# Designing a minibinder against the Oneupvirus head-to-tail stopper

Target, the head-to-tail stopper from Oneupvirus: MGLAVRIDEVRVAAVIDHYTIAINRGELHGINAGMIYGTSPRQPEPVYDPEDGELIGYVRMSDEYKVEVTRVHNRWAECVLSPSCASLPDLTRVKFGDYLYLLPVA

Starting minibinder: SRAIRELDRFARETGKYDQVAVRYFRWAKARGDERLMREIIRFIRRKIREDPGNREQWREALRRARRMQ

In silico complex, binder last:
């Protein structure tokens, strides 16, 4: 009964399709439709010259995404890829157990 | 509407008219926002007429959106 469950951090419980996921928190945990969850920002990855192994630059990863909670069940919720982010990731690289973080209301 | 303006801007910025339009329509449907779904369809139809350089992508977007209805 004393639920010390945090909702600022949730995990992907299923990838429903390329644009829809399930998260492991729901109404019992305080999830509401309209909440936005997003990935952590990723650090750029180094690029090495294959001929001598020297660092020649960094590439920015464009796999950051946001989802919006659309349907809330007792212990889980459905989320849809938010159209308002700057990048266009599909969710094909999303995996069971991935972390997502509650984004602040502007 | 704000969503239509964002759709238009994002499509132009990325060059991915089909993908962006379908993404906005799917989002509208997931929210149960029937009015916005109709607005997006109307917007796509307008672009088919007014943006001939990207017509094939807009036509594909229309076909995909109507399949989701």
């Amino acid at each position: 009964m004393g639920l010390a469950v945090r909702i600022d951090e949730v995990r992907v419980a299923a990838v429903i399709d390329h644009y829809t996921i399930a998260i492991n928190r729901g109404e019992l945990h305080g999830i509401n439709a309209g909440m936005i969850y997003g990935t952590s920002p990723r650090q750029p990855e180094p690029v090495y010259d294959p001929e001598d192994g020297e660092l020649i630059g960094y590439v920015r990863m464009s796999d950051e995404y946001k989802v919006e909670v659309t349907r809330v069940h007792n212990r889980w919720a459905e989320c849809v890829l938010s159209p308002s982010c700057a990048s266009l990731p599909d969710l094909t690289r999303v995996k069971f157990g991935d972390y997502l973080y509650l984004l602040p209301v502007a | 509407s704000r969503a239509i303006r964002e759709l238009d801007r994002f499509a132009r910025e990325t060059g991915k008219y089909d993908q962006v339009a379908v993404r906005y329509f799917r989002w509208a449907k997931a929210r149960g926002d029937e009015r916005l779904m109709r607005e997006i369809i109307r917007f796509i139809r307008r672009k088919i007429r007014e943006d001939p350089g990207n017509r094939e992508q807009w036509r594909e977007a229309l076909r995909r959106a109507r399949r989701m209805q």

All structures and binding effects described here were computed, and none was measured.

## The binder's helices

The first candidate combined F10→N in binder helix 1 with Y24→F and R31→F in helix 2. The starting design had no reliable placement on the target, so the old residues had no assignable contacts. The candidate came out behind in the prediction and was dropped. It also lacked a reliable placement, leaving no contacts to explain the result.

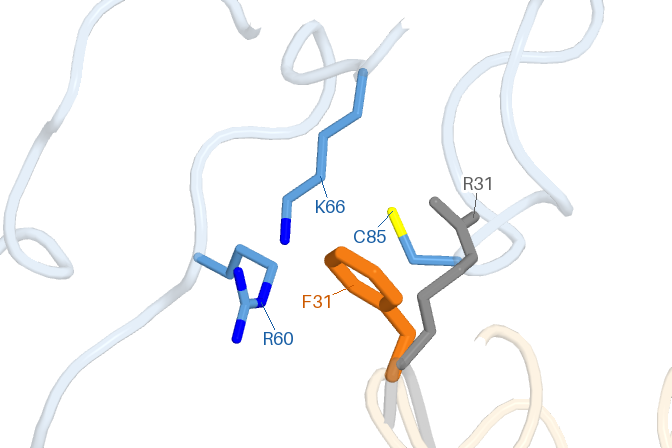
R31→F near target R60, K66 and C85, with the old binder overlaid on the new pose (old side chain gray, new orange, target residues blue). Each close-up shows one of several predicted models, with close polar atoms joined by dashes; the discussion ignores those that don't recur across predictions.

Candidate 2 made Q19→E in helix 2 and E34→R in helix 3, again at positions without known partners. It was predicted to bind more tightly and became the working design. The binder now had a defined pose, with E19 grazing target L88 and R34 making no lasting contact. So little contact does not explain the gain, and neither substitution can be credited alone.

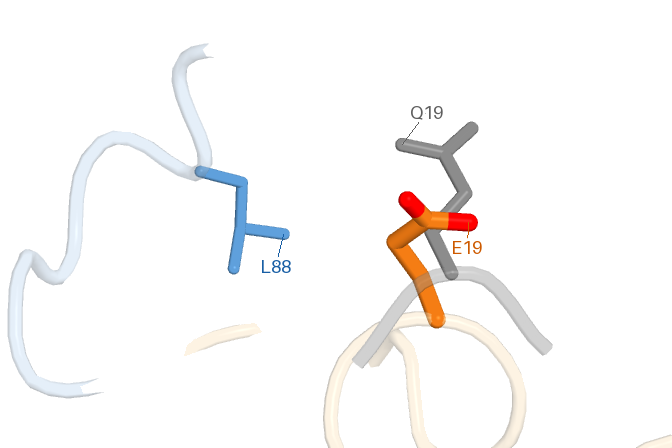
Q19→E beside target L88.

Candidate 3 tested A65→V in helix 4, where alanine had no stable contact with the target. The substitution was predicted to be neutral and was not kept. Valine made no stable contact either, so its extra bulk probably lay outside the interface.

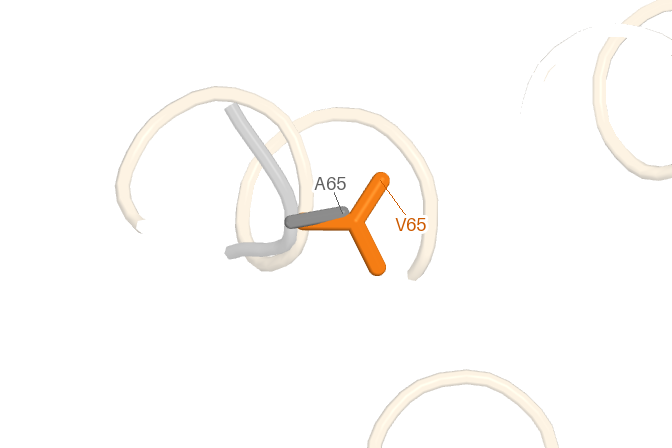
A65→V, with no target residue near enough to draw.

## Facing the target's P83–P89 loop

Candidate 4 carried F10→Y, R23→L and Y24→I. Binder F10 had rested on target P83, S84 and C85, and Y24 on P83, while R23 lay against L88 and hydrogen-bonded to the backbone of L88 and P89. Predicted binding was far weaker, and the pose became uncertain. Leucine cannot donate side-chain hydrogen bonds, a plausible cost, though the other substitutions may have contributed.

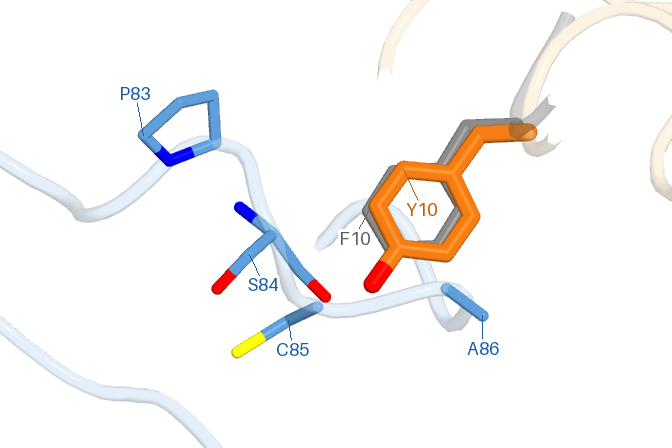
F10→Y near target P83 through A86, with the variant overlaid on the earlier pose.

Candidate 5 brought together F10→L, K16→R and R23→N. Binder F10 and R23 had the contacts just described, and K16, in the loop after helix 1, touched target L88. This set came out ahead in the prediction and became the working design. L10 sat against target S84 and A86, R16 stayed on L88, N23 met P83, and binder E19 settled more fully onto L88. The backbone hydrogen bonds from position 23 were gone, so better packing elsewhere may have outweighed their loss.

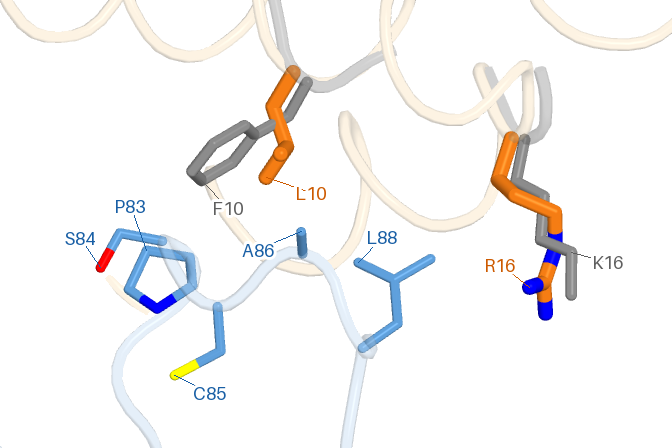
F10→L and K16→R beside target P83 through A86 and L88.

## The target's V80 patch

In candidate 6, A30→F replaced a helix 2 alanine that lay against V80, on a target strand. The prediction found this strongly deleterious, with no dependable pose remaining. A phenyl ring was probably too large for a space that suited a methyl group.

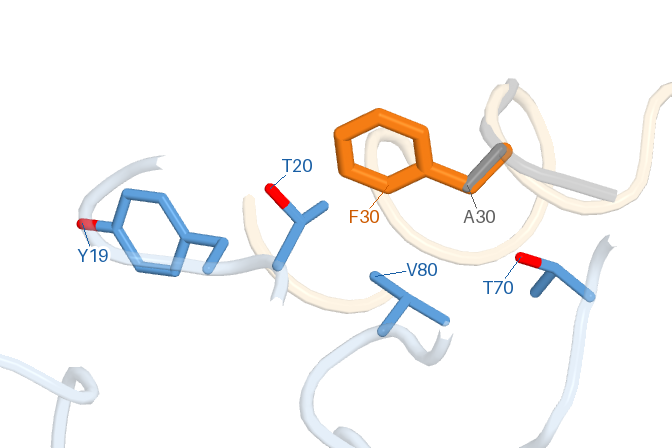
A30→F near target Y19, T20, T70 and V80.

Candidate 7 altered the same contact with target V80 through A30→S. It too fell far behind in the prediction and lost its defined placement. Serine is barely larger than alanine, so bulk alone seems insufficient to explain both results. Its hydroxyl may be costly to bury against valine, and it is less favorable in a helix.

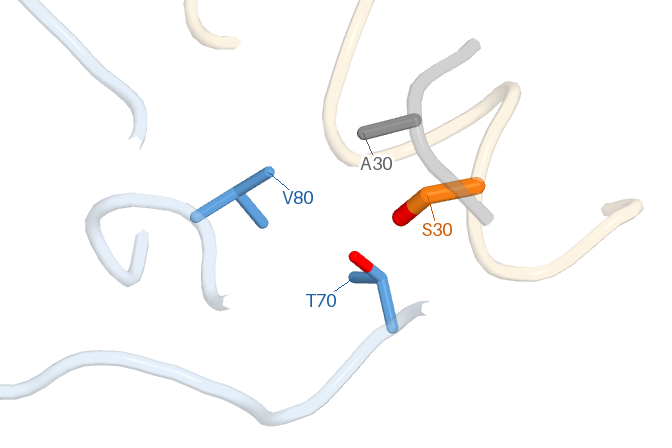
A30→S near target T70 and V80.

## Around target Y19, P83 and L88

Candidate 8 combined L10→F, R16→E and E19→Q. Binder L10 had contacted target S84 and A86, while R16 and E19 both touched L88. The candidate was predicted to bind much more weakly, without a trustworthy pose. It undid two earlier substitutions and reversed the charge at position 16, and these effects could not be separated.

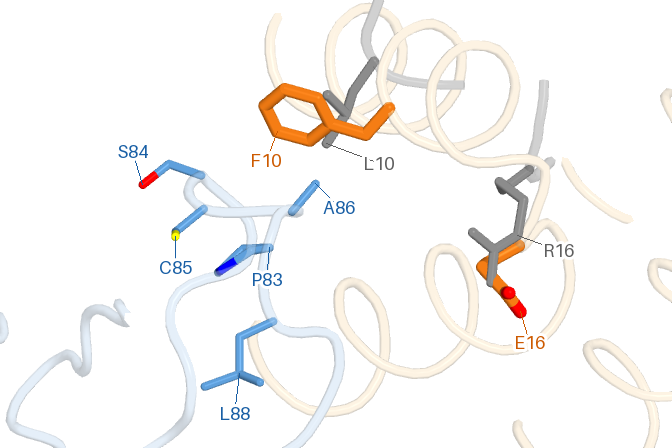
L10→F and R16→E beside target P83 through A86 and L88.

Candidate 9 made only N23→F, where asparagine had rested on target P83. Modelled binding weakened sharply, and the binder could no longer be placed reliably. A rigid, nonpolar ring may fit poorly beside the loop's polar backbone.

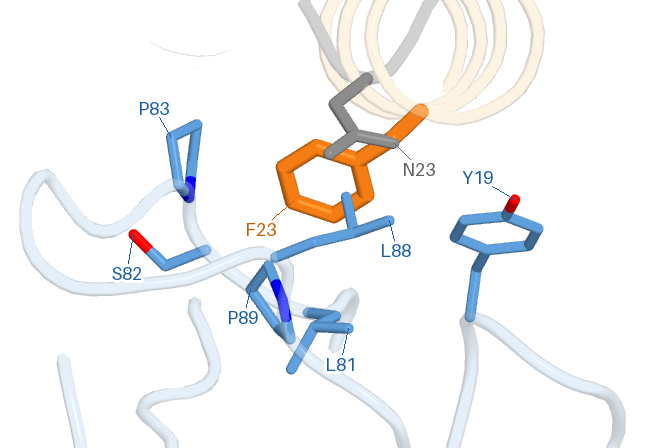
N23→F among target Y19, L81, S82, P83, L88 and P89.

Candidate 10 paired L10→Y with R26→M. Binder L10 had lain against target S84 and A86, and R26 against Y19. The pair was predicted to be highly deleterious and left no clear pose. Tyrosine may have crowded the loop, or methionine may have replaced a useful contact between arginine and an aromatic ring.

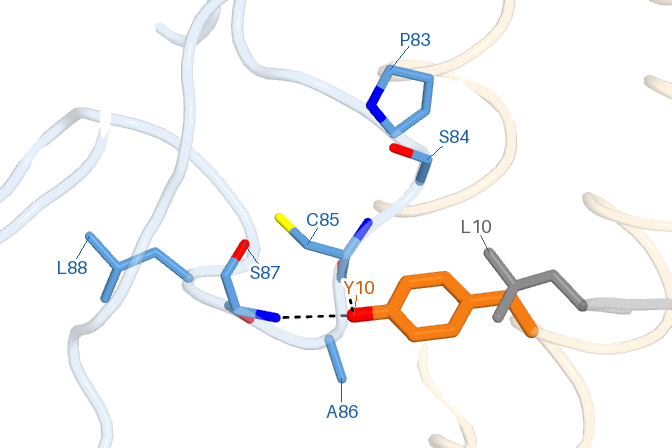
L10→Y beside target P83 through L88.

In candidate 11, W27→Q replaced a helix 2 tryptophan that hydrogen-bonded to target E68 and leaned on P83. The candidate came out far behind in the prediction, its placement uncertain. Glutamine can also donate a hydrogen bond, but it probably could not match the reach of the indole or its flat surface against proline.

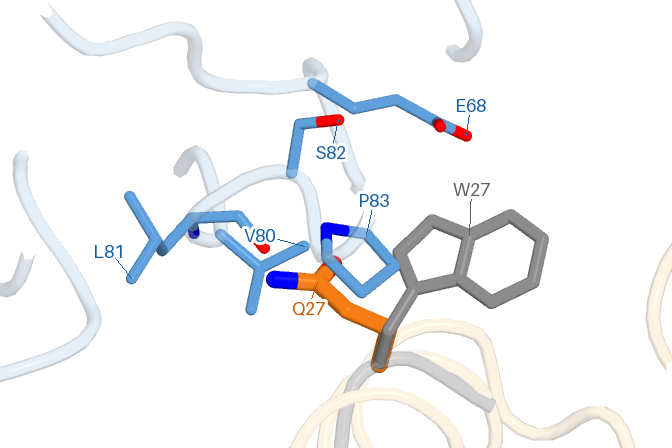
W27→Q near target E68 and V80 through P83, with the variant overlaid on the earlier pose.

Candidate 12 returned to the asparagine on target P83 with N23→S. It was predicted to bind far more weakly. S23 only brushed P83, while binder L10 lost target S84 and binder E19 lost L88. The shorter side chain apparently left the site underfilled and loosened its neighbors.

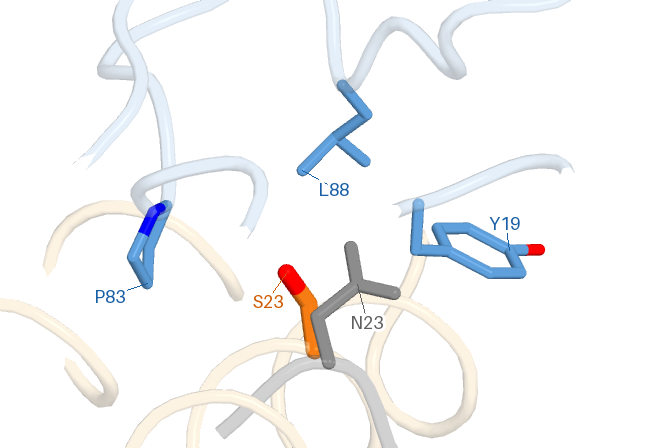
N23→S near target Y19, P83 and L88.

Candidate 13 carried E19→D, V20→I and Y24→L. Binder E19 and V20 had both touched target L88, and Y24 had contacted P83. Together the substitutions were predicted to be strongly deleterious, and no reliable pose emerged. Removing an aromatic ring from the proline was one possible cause, and reshaping the contacts with L88 was another.

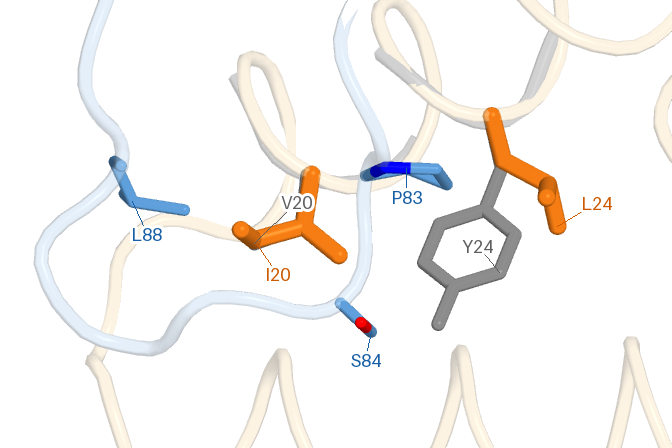
V20→I and Y24→L near target P83, S84 and L88, with the variant overlaid on the earlier pose.

Candidate 14 tried N23→I, again at the contact with target P83. It came out behind in the prediction, though by less than the phenylalanine or serine versions. I23 reached target Y19, L81, P83 and L88. Binder V22 gained contact with Y19, and binder R26 and R64 hydrogen-bonded to target T20 and Y19, respectively. However, binder L10 lost both S84 and A86, suggesting that the binder had shifted toward Y19 at the expense of helix 1.

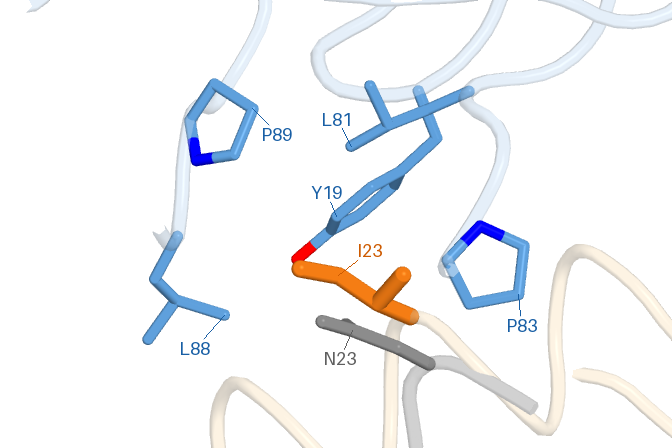
N23→I among target Y19, L81, P83, L88 and P89.

Candidate 15 combined E13→K, E19→D and R26→N. Binder E13 had grazed target A86, E19 had touched L88, and R26 had rested on Y19. Predicted binding was much weaker. K13 had no lasting partner, D19 met target P89, and N26 remained on Y19. Binder V22 and R64 gained contacts with Y19, and R16 hydrogen-bonded to the A86 backbone, but R16 and V20 both left L88. Uncovering that hydrophobic side chain probably cost more than the new contacts supplied.

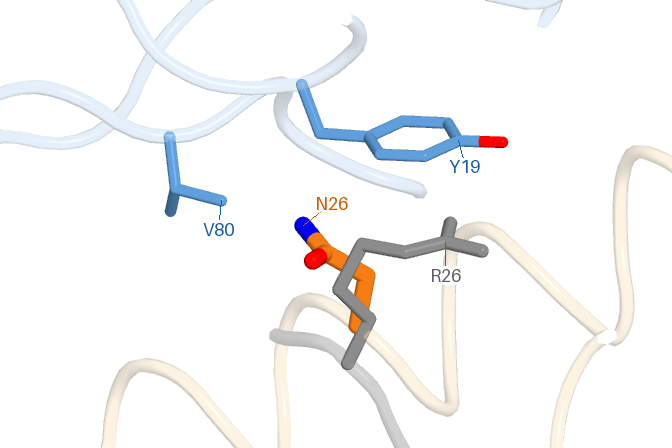
R26→N near target Y19 and V80.

Candidate 16 made N23→R, exchanging the asparagine on target P83 for the starting residue. It was predicted to bind more tightly and became the working design. R23 lay against P83 and L88 and recovered its hydrogen bonds to the L88 and P89 backbone, although binder E19 lost its packing with L88. Arginine probably suited the site because its long stem can cover nonpolar groups while its tip reaches backbone carbonyls. This also suggested that candidate 5 had gained through F10→L, K16→R or both, despite R23→N.

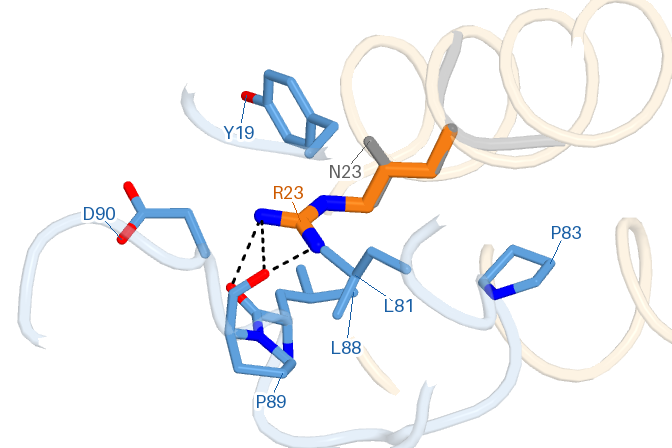
N23→R among target Y19, L81, P83 and L88 through D90.

Candidate 17 carried L10→N, R16→K and G53→E. Binder L10 had contacted target S84 and A86, R16 had touched L88, and the loop residue G53 had no stable partner. The prediction placed it far behind. N10 only skimmed P83 and S84, and neither K16 nor E53 held a target contact. Binder T14 lost A86, while V20 and R23 lost their packing on L88. The binder appeared to have peeled away from the loop, though no single substitution could be blamed.

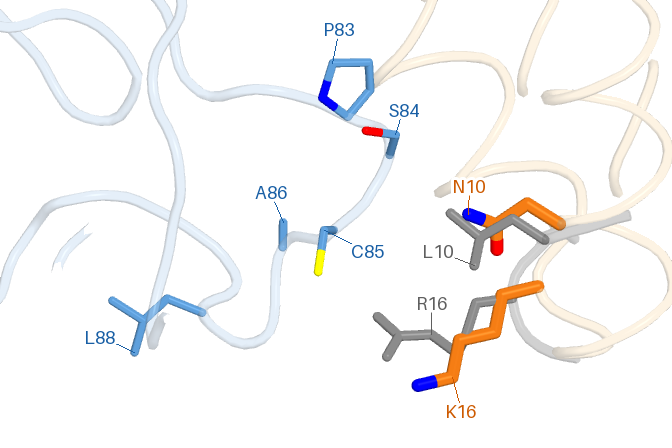
L10→N and R16→K beside target P83 through A86 and L88.

Candidate 18 combined E13→D, R23→Y and A30→L. Binder E13 had brushed target A86, A30 had sat on V80, and R23 had covered P83 and L88 while bonding to the loop backbone. The set was predicted to be severely deleterious, with no dependable pose. A ring at position 23 and extra bulk at position 30 both echoed earlier losses, so either may have been responsible.

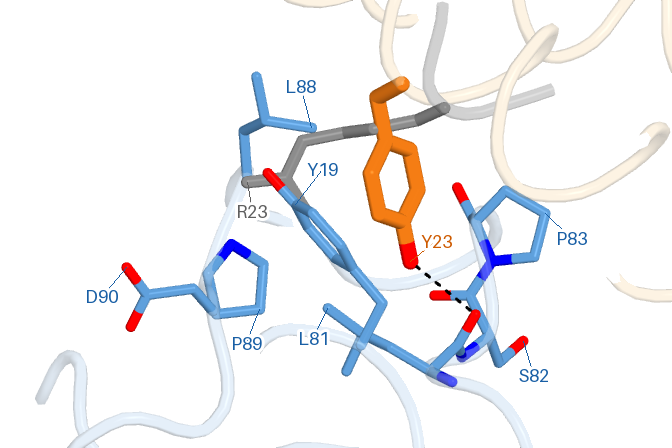
R23→Y among target Y19, L81 through P83 and L88 through D90.

## What the target wants from a binder

The best design overall was candidate 16: SRAIRELDRLARETGRYDEVAVRYFRWAKARGDRRLMREIIRFIRRKIREDPGNREQWREALRRARRMQ

It retained F10→L, K16→R, Q19→E and E34→R. It was predicted to bind far more tightly than the starting design, and its interface was modelled with confidence.

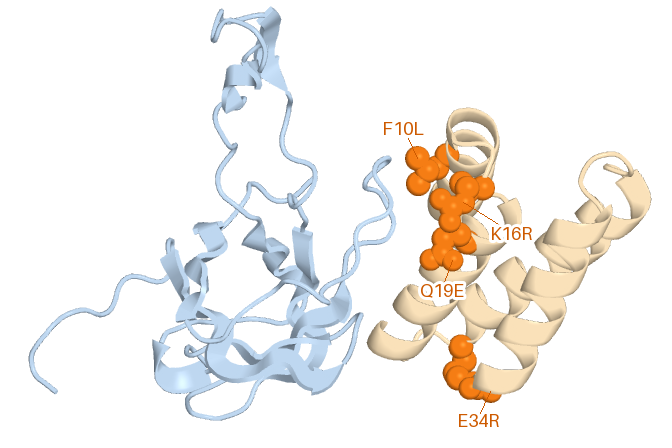
The final complex, with the target pale blue, the binder pale orange and side chains that differ from the start shown as orange spheres.

The predictions favored an interface carried mainly by binder helix 2, with the clearest evidence at three positions. Position 23 favored arginine, which both covered target P83 and L88 and bonded to the loop backbone. Position 27 favored tryptophan, bridging target E68 and P83. Position 30 favored a small, nonpolar alanine against V80.

The supporting positions were never varied alone, so their preferences were less certain. The preferred model placed binder L10 against target S84 and A86, T14 against A86, and R16 and V20 around L88. Binder Y24 set an aromatic ring on P83, R26 rested on target Y19, and R31 formed a salt bridge with E68.

The predictions disfavored bulk or a hydroxyl at position 30, giving up the indole at 27, and short or purely hydrophobic side chains at 23. Added contacts near target Y19 did not pay off when they came with a looser hold on A86 or L88.